Substitutions in a minibinder against a peptidase M20 dimerisation domain-containing protein

The target is the peptidase M20 dimerisation domain-containing protein of Homalodisca liturata.

Target sequence: MASILSHAPRNPEVPIVAVENFLVELSPDKWYDVGAIVLSDIVRGLTLESFTQMTPVPSAIVAMAQEETPADYLTSAQGFKIPIGSLMASNLHVHPSEWHQAMTGVSRREMILLAARSLVNIYKNSLL

Starting minibinder: MRPVEGGRIEFDDPRRGQKIRLELYEDEDDDDLYLVLTVSDRATGEVLSRQVVNVDNDEVTVEN

Computed backbone of the complex, before any changes:
Amino acid sequence: MASILSHAPRNPEVPIVAVENFLVELSPDKWYDVGAIVLSDIVRGLTLESFTQMTPVPSAIVAMAQEETPADYLTSAQGFKIPIGSLMASNLHVHPSEWHQAMTGVSRREMILLAARSLVNIYKNSLL
Amino acid sequence: MRPVEGGRIEFDDPRRGQKIRLELYEDEDDDDLYLVLTVSDRATGEVLSRQVVNVDNDEVTVEN
């Protein structure tokens, strides 16, 4: 009786999660760093995303990264030759883990936490 | 690794009899952030899947 609400107590298919970090140019020379957390539930045919807030990246930093990664900067699945975070950290004189907080006053940890919480709630609501 | 305060989010999926848990951890050595997705059987507590994602390098590692 109570088990009628559960169709597969030992279902081997489980959701998976991934993270993608990328730059986006929202207007000319206005670049932003964004993180996406992606959840895929193949059995339910769901692909869901949540995004961090955007962190501005000075166009000079983007230009440096492009110069160091000319052919593959924004189109390569293999990533970037020089990570934007390293350039930002060097420019701001902070540890690479701290550049988001240095730019915005909001730590990377806080940005990821909020995005993760949002994603779980979006997923929960999609299961109703 | 140490858990991030407030970084454990979980809920139950009653249709599959599963508990879904997403946790945020921080590496004490390099400050990298990790998301850990754990799916367990709600009735028995058996872990059905555990997935560790390094937030900063887009790498997914499946752990036992």
């Amino acid at each position: 009786m109570a088990s009628i609400l559960s169709h597969a107590p030992r279902n081997p298919e489980v959701p998976i999660v991934a993270v993608e970090n990328f730059l986006v140019e929202l207007s000319p020379d206005k670049w932003y760093d964004v993180g996406a957390i992606v959840l895929s539930d193949i059995v339910r045919g769901l692909t869901l995303e949540s995004f961090t807030q955007m962190t501005p990246v000075p166009s000079a930093i983007v230009a440096m990264a492009q110069e160091e990664t000319p052919a593959d900067y924004l189109t390569s699945a293999q990533g970037f030759k020089i990570p934007i975070g390293s350039l930002m950290a060097s420019n701001l004189h902070v540890h690479p883990s701290e550049w988001h907080q240095a730019m915005t006053g909001v730590s990377r940890r806080e940005m990821i936490l909020l995005a993760a919480r949002s994603l779980v709630n979006i997923y929960k609501n999609s299961l109703l | 690794m140490r858990p991030v305060e407030g970084g454990r989010i979980e809920f139950d999926d009653p249709r599959r009899g599963q508990k879904i848990r997403l946790e945020l951890y921080e590496d004490e050595d390099d400050d990298d952030l990790y998301l850990v997705l754990t799916v367990s059987d709600r009735a028995t507590g058996e872990v059905l899947s555990r997935q560790v994602v390094n937030v900063d390098n887009d790498e997914v590692t499946v752990e036992n």

All structures and binding outcomes here are computed predictions, and none has been checked by experiment.

What does D32E, in the binder's fourth strand, do?

Result: It is predicted to be tolerated, scoring level with the reference, meaning the best design so far, here the starting one. Neither aspartate nor the longer glutamate makes steady contact with the target, and the charge is the same. D32 stays.

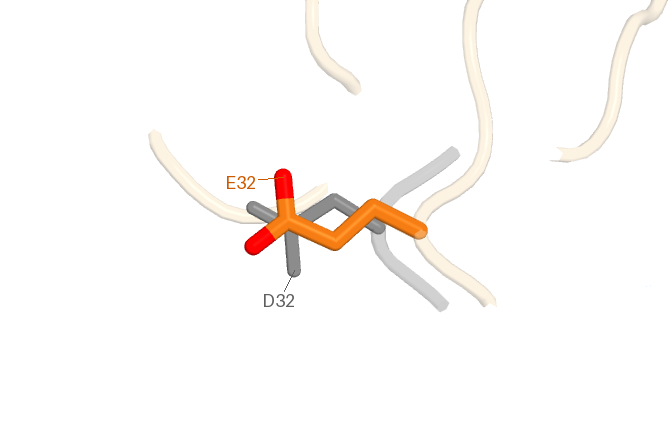
D32E, with no target residue near enough to draw; close-ups show the old side chain in gray, the new in orange and target residues in blue. These views use one predicted model apiece and draw its polar contacts as dashes; some don't hold up in repeat predictions, and the text doesn't count them.

How does L22R, in the binder's third strand, fare?

Result: It is predicted to diminish binding sharply. Leucine rests against A116 and V120 on a target helix, whereas the arginine mutant cannot be placed on the target reliably. This nonpolar patch probably cannot accommodate a long, charged side chain. L22 stays.

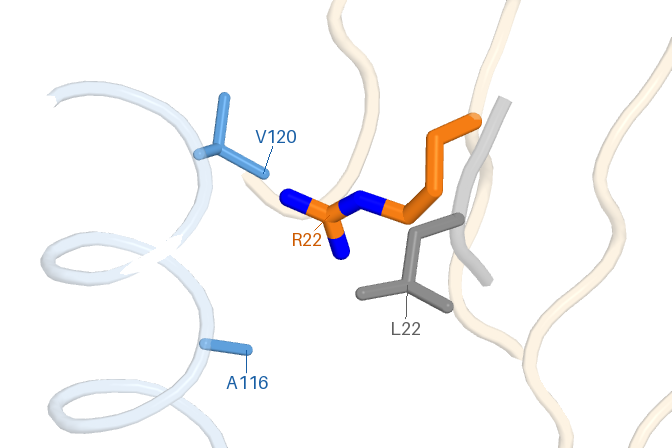
L22R with target A116 and V120.

What follows from the charge reversal E5K in a binder loop?

Result: Predicted binding is essentially unchanged. Glutamate and lysine both just graze target L113, so charge seems to matter little at this edge. The reference keeps E5.

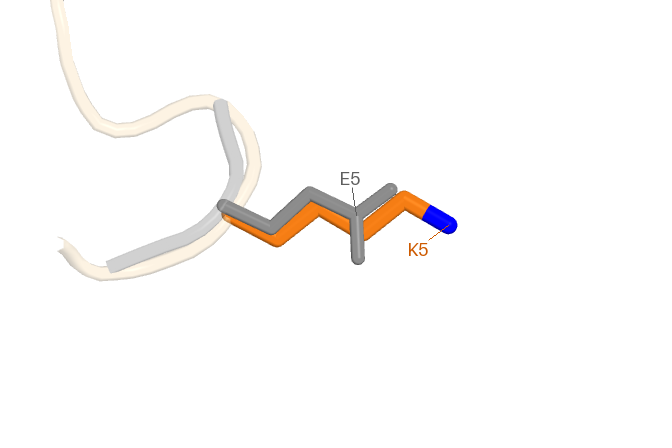
L113 is not drawn in this close-up of E5K, as no target residue lies close enough.

What about L35P, in the binder's fourth strand?

Result: This mutant scores far below the reference. Leucine lies against target I37, and with proline no dependable bound arrangement emerges. Proline lacks a backbone amide hydrogen and restricts backbone angles, so it may disrupt the strand as well as remove that contact. L35 stays.

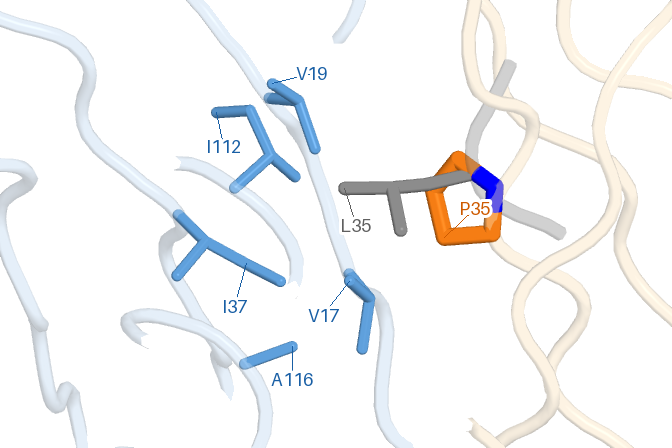
L35P with target V17, V19, I37, I112 and A116.

What happens when the binder takes F11V, R15Q and E26L together?

Result: The combination is computed to be strongly unfavorable. F11, in the second strand, lies across target V120, Y123, K124 and L127. The smaller valine keeps Y123 and L127 and meets R44, but gives up V120 and K124. Q15 loses the arginine's faint contact with target R44 and L127. In the third strand, L26 trades a salt bridge to target R109 for nonpolar contact with I112 and L113.

The binder also shifts. Its V4 leaves target R109, its I9 leaves target A116 and R117 and reaches Y123, and its L22 picks up target P15 and Y123. Losing the aromatic ring or the salt bridge could be responsible, but no substitution is tested alone. None is kept.

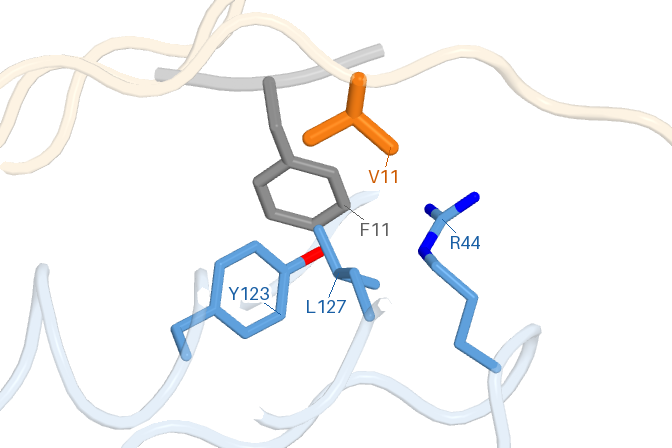
F11V, with the old binder laid onto the new pose, beside target R44, Y123 and L127.

Where does D58G, in the binder's sixth strand, leave the design?

Result: It is predicted to boost binding. Aspartate hydrogen-bonds to target N21 but sits near the like-charged target E20. Glycine has neither interaction and only brushes target V19. Relief from repulsion plausibly outweighs the lost hydrogen bond, though glycine's backbone freedom could also contribute. This mutant becomes the reference.

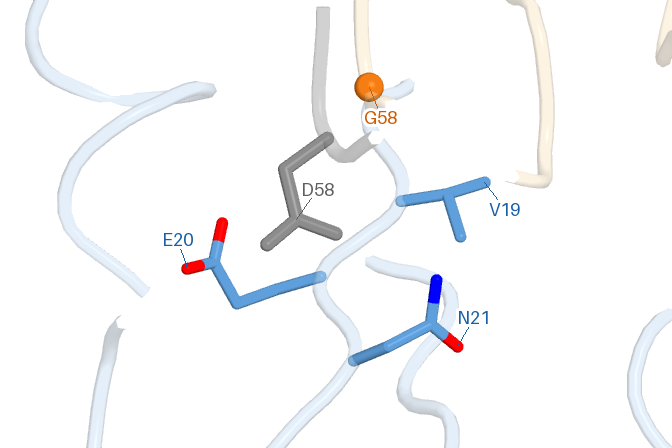
D58G with target V19, E20 and N21.

What is the effect of D13A, in the binder's second strand?

Result: The substitution is expected to hurt binding. Aspartate forms a salt bridge with target R44 and leans on target L127; alanine cannot pair with the arginine and hardly reaches the leucine. Elsewhere, binder R16 gains contact with target V43, and binder L37 loses target P15. The missing charge pair is a likely cause, so D13 stays.

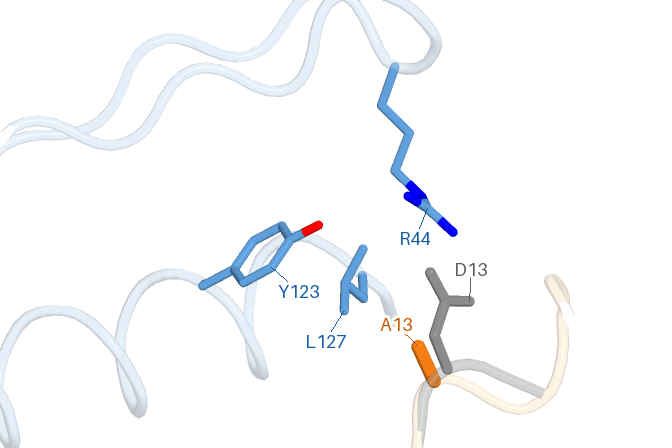
D13A with target R44, Y123 and L127.

How does G6D, in a binder loop, compare?

Result: It scores about level with the reference. Glycine skims target L113 and R117, while the aspartate mutant makes a backbone hydrogen bond to R117, and binder L35 gains contact with target I112. These additions bring no clear predicted benefit, and G6 stays.

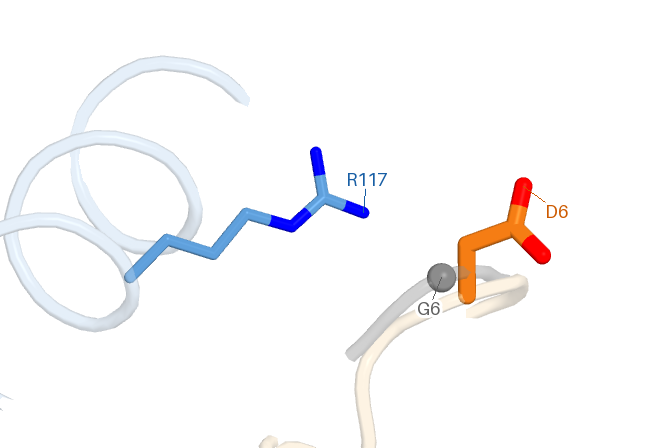
G6D with target R117.

What comes of I9F, in the binder's second strand?

Result: It is predicted to be advantageous. Isoleucine contacts target A116, R117 and V120, and phenylalanine keeps these while extending to L113. Meanwhile, binder I20 loses target P15 and binder L22 loses target A116. The ring may cover this helix face more fully, though the contacts alone do not establish the cause. The reference now carries D58G and I9F.

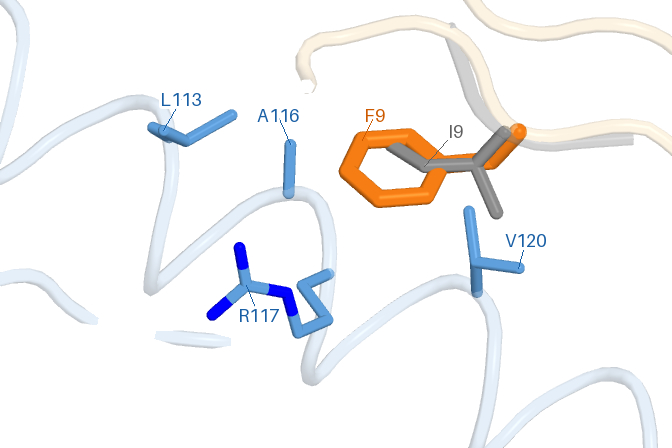
I9F with target L113, A116, R117 and V120.

What does V55S, in a binder loop, change?

Result: The computed outcome is neutral. Both residues touch target V19 and form a backbone hydrogen bond with target N21. Serine gives up target I112 but hydrogen-bonds to target R108 through backbone and side chain, and binder D56 regains a salt bridge to R108 seen in the starting design. Polar gains may offset the lost packing. V55 stays.

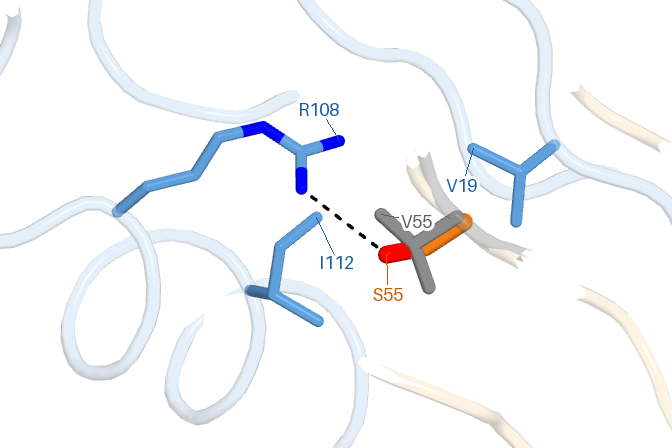
V55S with target V19, R108 and I112.

And R16I, in the loop after the binder's second strand?

Result: It is predicted to be tolerated. Arginine forms salt bridges with target E13 and D41 and hydrogen-bonds to the E13 backbone, but also sits near the positive target R44. Isoleucine merely grazes R44. Binder L22 recovers target A116, and binder D13 slips off target L127. The arginine's attractions may be largely cancelled by repulsion and the cost of shedding water. R16 stays.

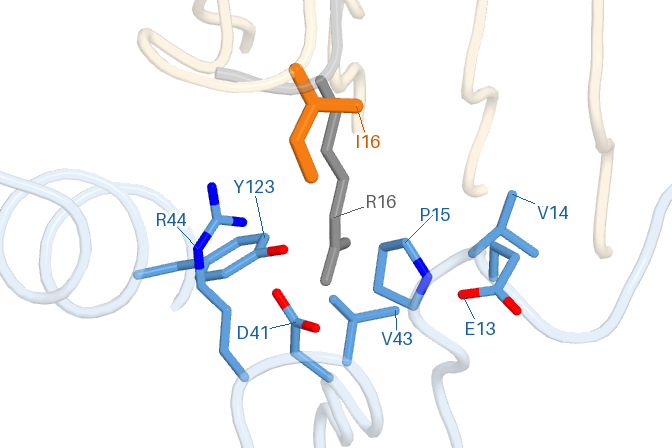
R16I with target E13, V14, P15, D41, V43, R44 and Y123.

How does the binder respond to F9N?

Result: This mutant scores roughly the same as the reference. The small, polar asparagine holds target R117 and V120 but drops L113 and A116. Binder L22 regains target A116, perhaps compensating, while binder D31 loses its packing against target S97. The contacts do not explain why asparagine keeps pace with phenylalanine when isoleucine does not. F9 stays.

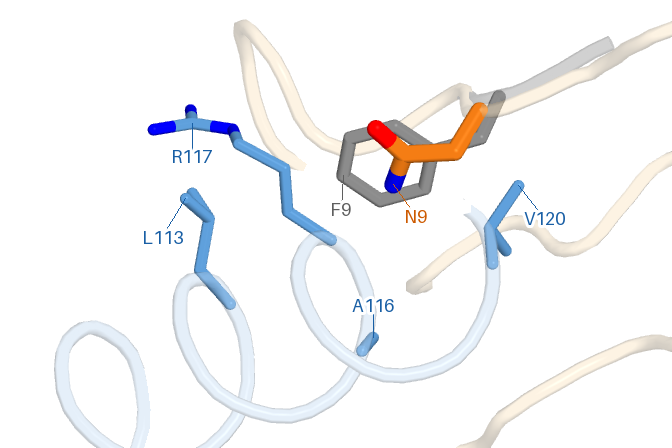
F9N with target L113, A116, R117 and V120.

What about F9M at the same binder position?

Result: Predicted binding hardly moves. Methionine covers target A116, R117 and V120 without reaching L113, and the contacts of binder I20 with target P15 and binder L22 with target A116 return. Neither a ring nor contact with L113 therefore appears essential. The reference retains F9.

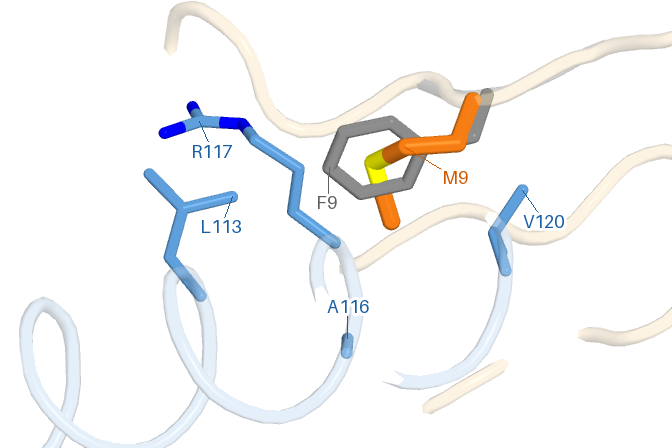
F9M with target L113, A116, R117 and V120.

What do D31F, V55T and V60S do when made together in the binder?

Result: The set is computed to be favorable. In the fourth strand, F31 exchanges the aspartate's hydrogen bond and packing with target S97 for contact with target H95. T55 preserves valine's contacts with target V19, N21 and I112 and adds hydrogen bonds to target R108, which also forms a salt bridge with binder D56. In the sixth strand, S60 loses a marginal contact with target V17.

Threonine combines a hydroxyl like serine's with a branched shape like valine's, which may suit this partly polar site. No mutant isolates any of these substitutions, however, so the credit belongs to the set. All three enter the reference.

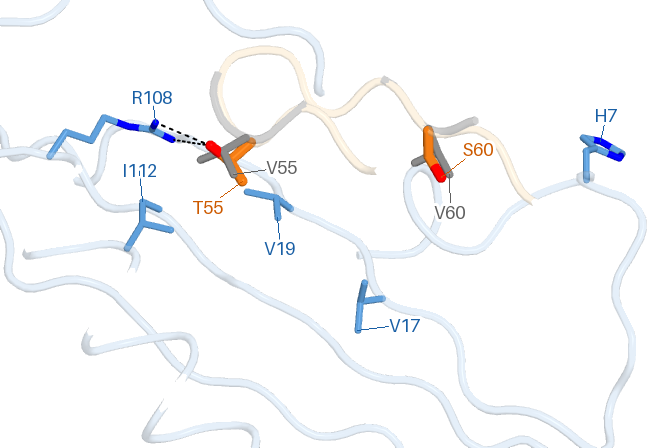
V55T and V60S with target H7, V17, V19, R108 and I112.

How does L35M, in the binder's fourth strand, turn out?

Result: It is predicted to be tolerated. Methionine meets target I37 as leucine does, although binder L33 loses target R108 and binder T55 loses target I112. Unlike proline, methionine offers a nonpolar side chain on an ordinary backbone, which is probably what this position needs. L35 stays.

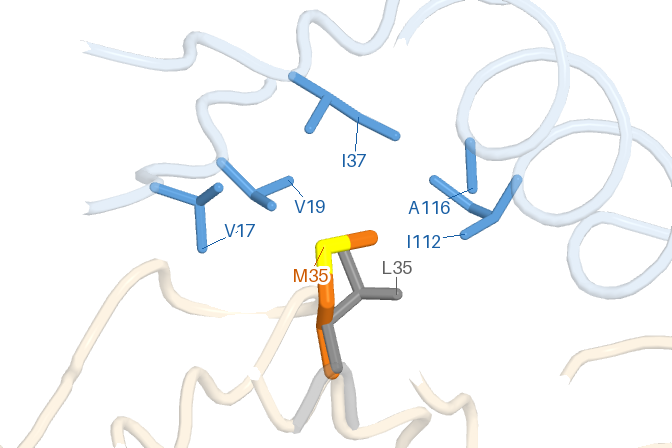
L35M with target V17, V19, I37, I112 and A116.

What does R16Q do in the binder's loop?

Result: It scores on a par with the reference. Glutamine gives up the arginine's contacts with target E13 and its salt bridge to D41, escapes the repulsion from R44, and only brushes V43 and R44. Binder L37 also loses target P15. As with isoleucine, the lost attraction and repulsion may roughly balance. R16 stays.

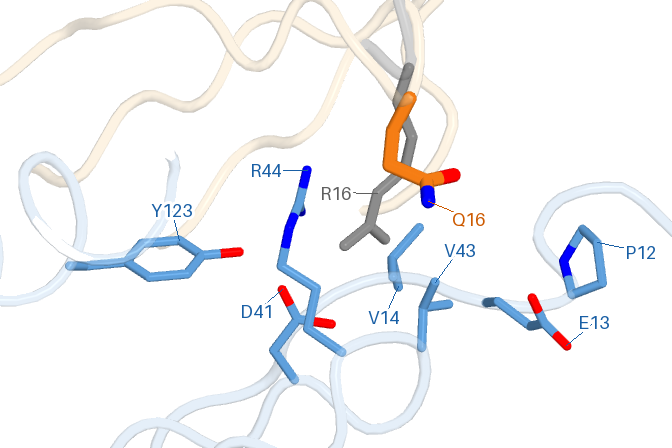
R16Q with target P12, E13, V14, D41, V43, R44 and Y123.

The best design overall carries I9F, D31F, V55T, D58G and V60S. It scores far above the starting design, and its interface is predicted with confidence.

Final minibinder: MRPVEGGRFEFDDPRRGQKIRLELYEDEDDFDLYLVLTVSDRATGEVLSRQVVNTDNGESTVEN

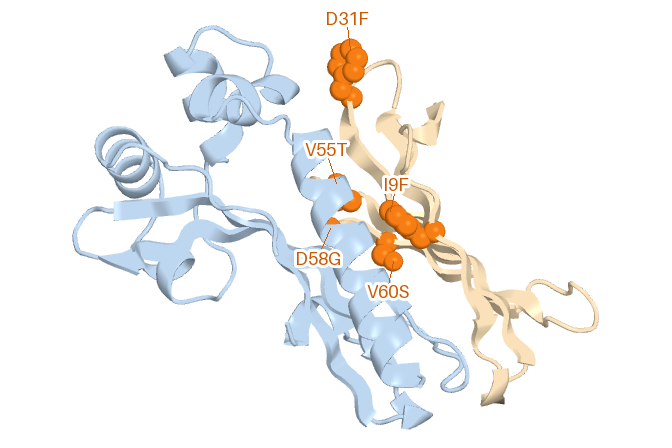
The whole final complex, with the target in pale blue, the binder in pale orange and side chains that differ from the start as orange spheres.

What, then, does this target want from a binder?

The predictions favor a largely nonpolar sheet face against the target helix bearing I112, L113, A116, V120, Y123 and L127. Binder F9, F11, I20, L22, L24 and L33 supply it. Leucine suits position 22, and position 9 does better with phenylalanine than isoleucine, though methionine and asparagine are tolerated there. Binder position 35 takes leucine or methionine against target I37. Binder L37, V39, Q51 and V53 line the target stretch from V14 to V19, but their importance is untested.

Around that core, the predictions favor aspartate at binder position 13 facing target R44, and glycine over aspartate at position 58 near target E20. Binder E26 and D56 pair with target R109 and R108, while F31, T55 and S60 are supported only as a group. Binder positions 5, 6, 16 and 32 accept the alternatives tried, so an extra hydrogen bond or salt bridge need not improve predicted binding. The changes to avoid are arginine at binder position 22, proline at 35, alanine at 13, and the combination of F11V, R15Q and E26L.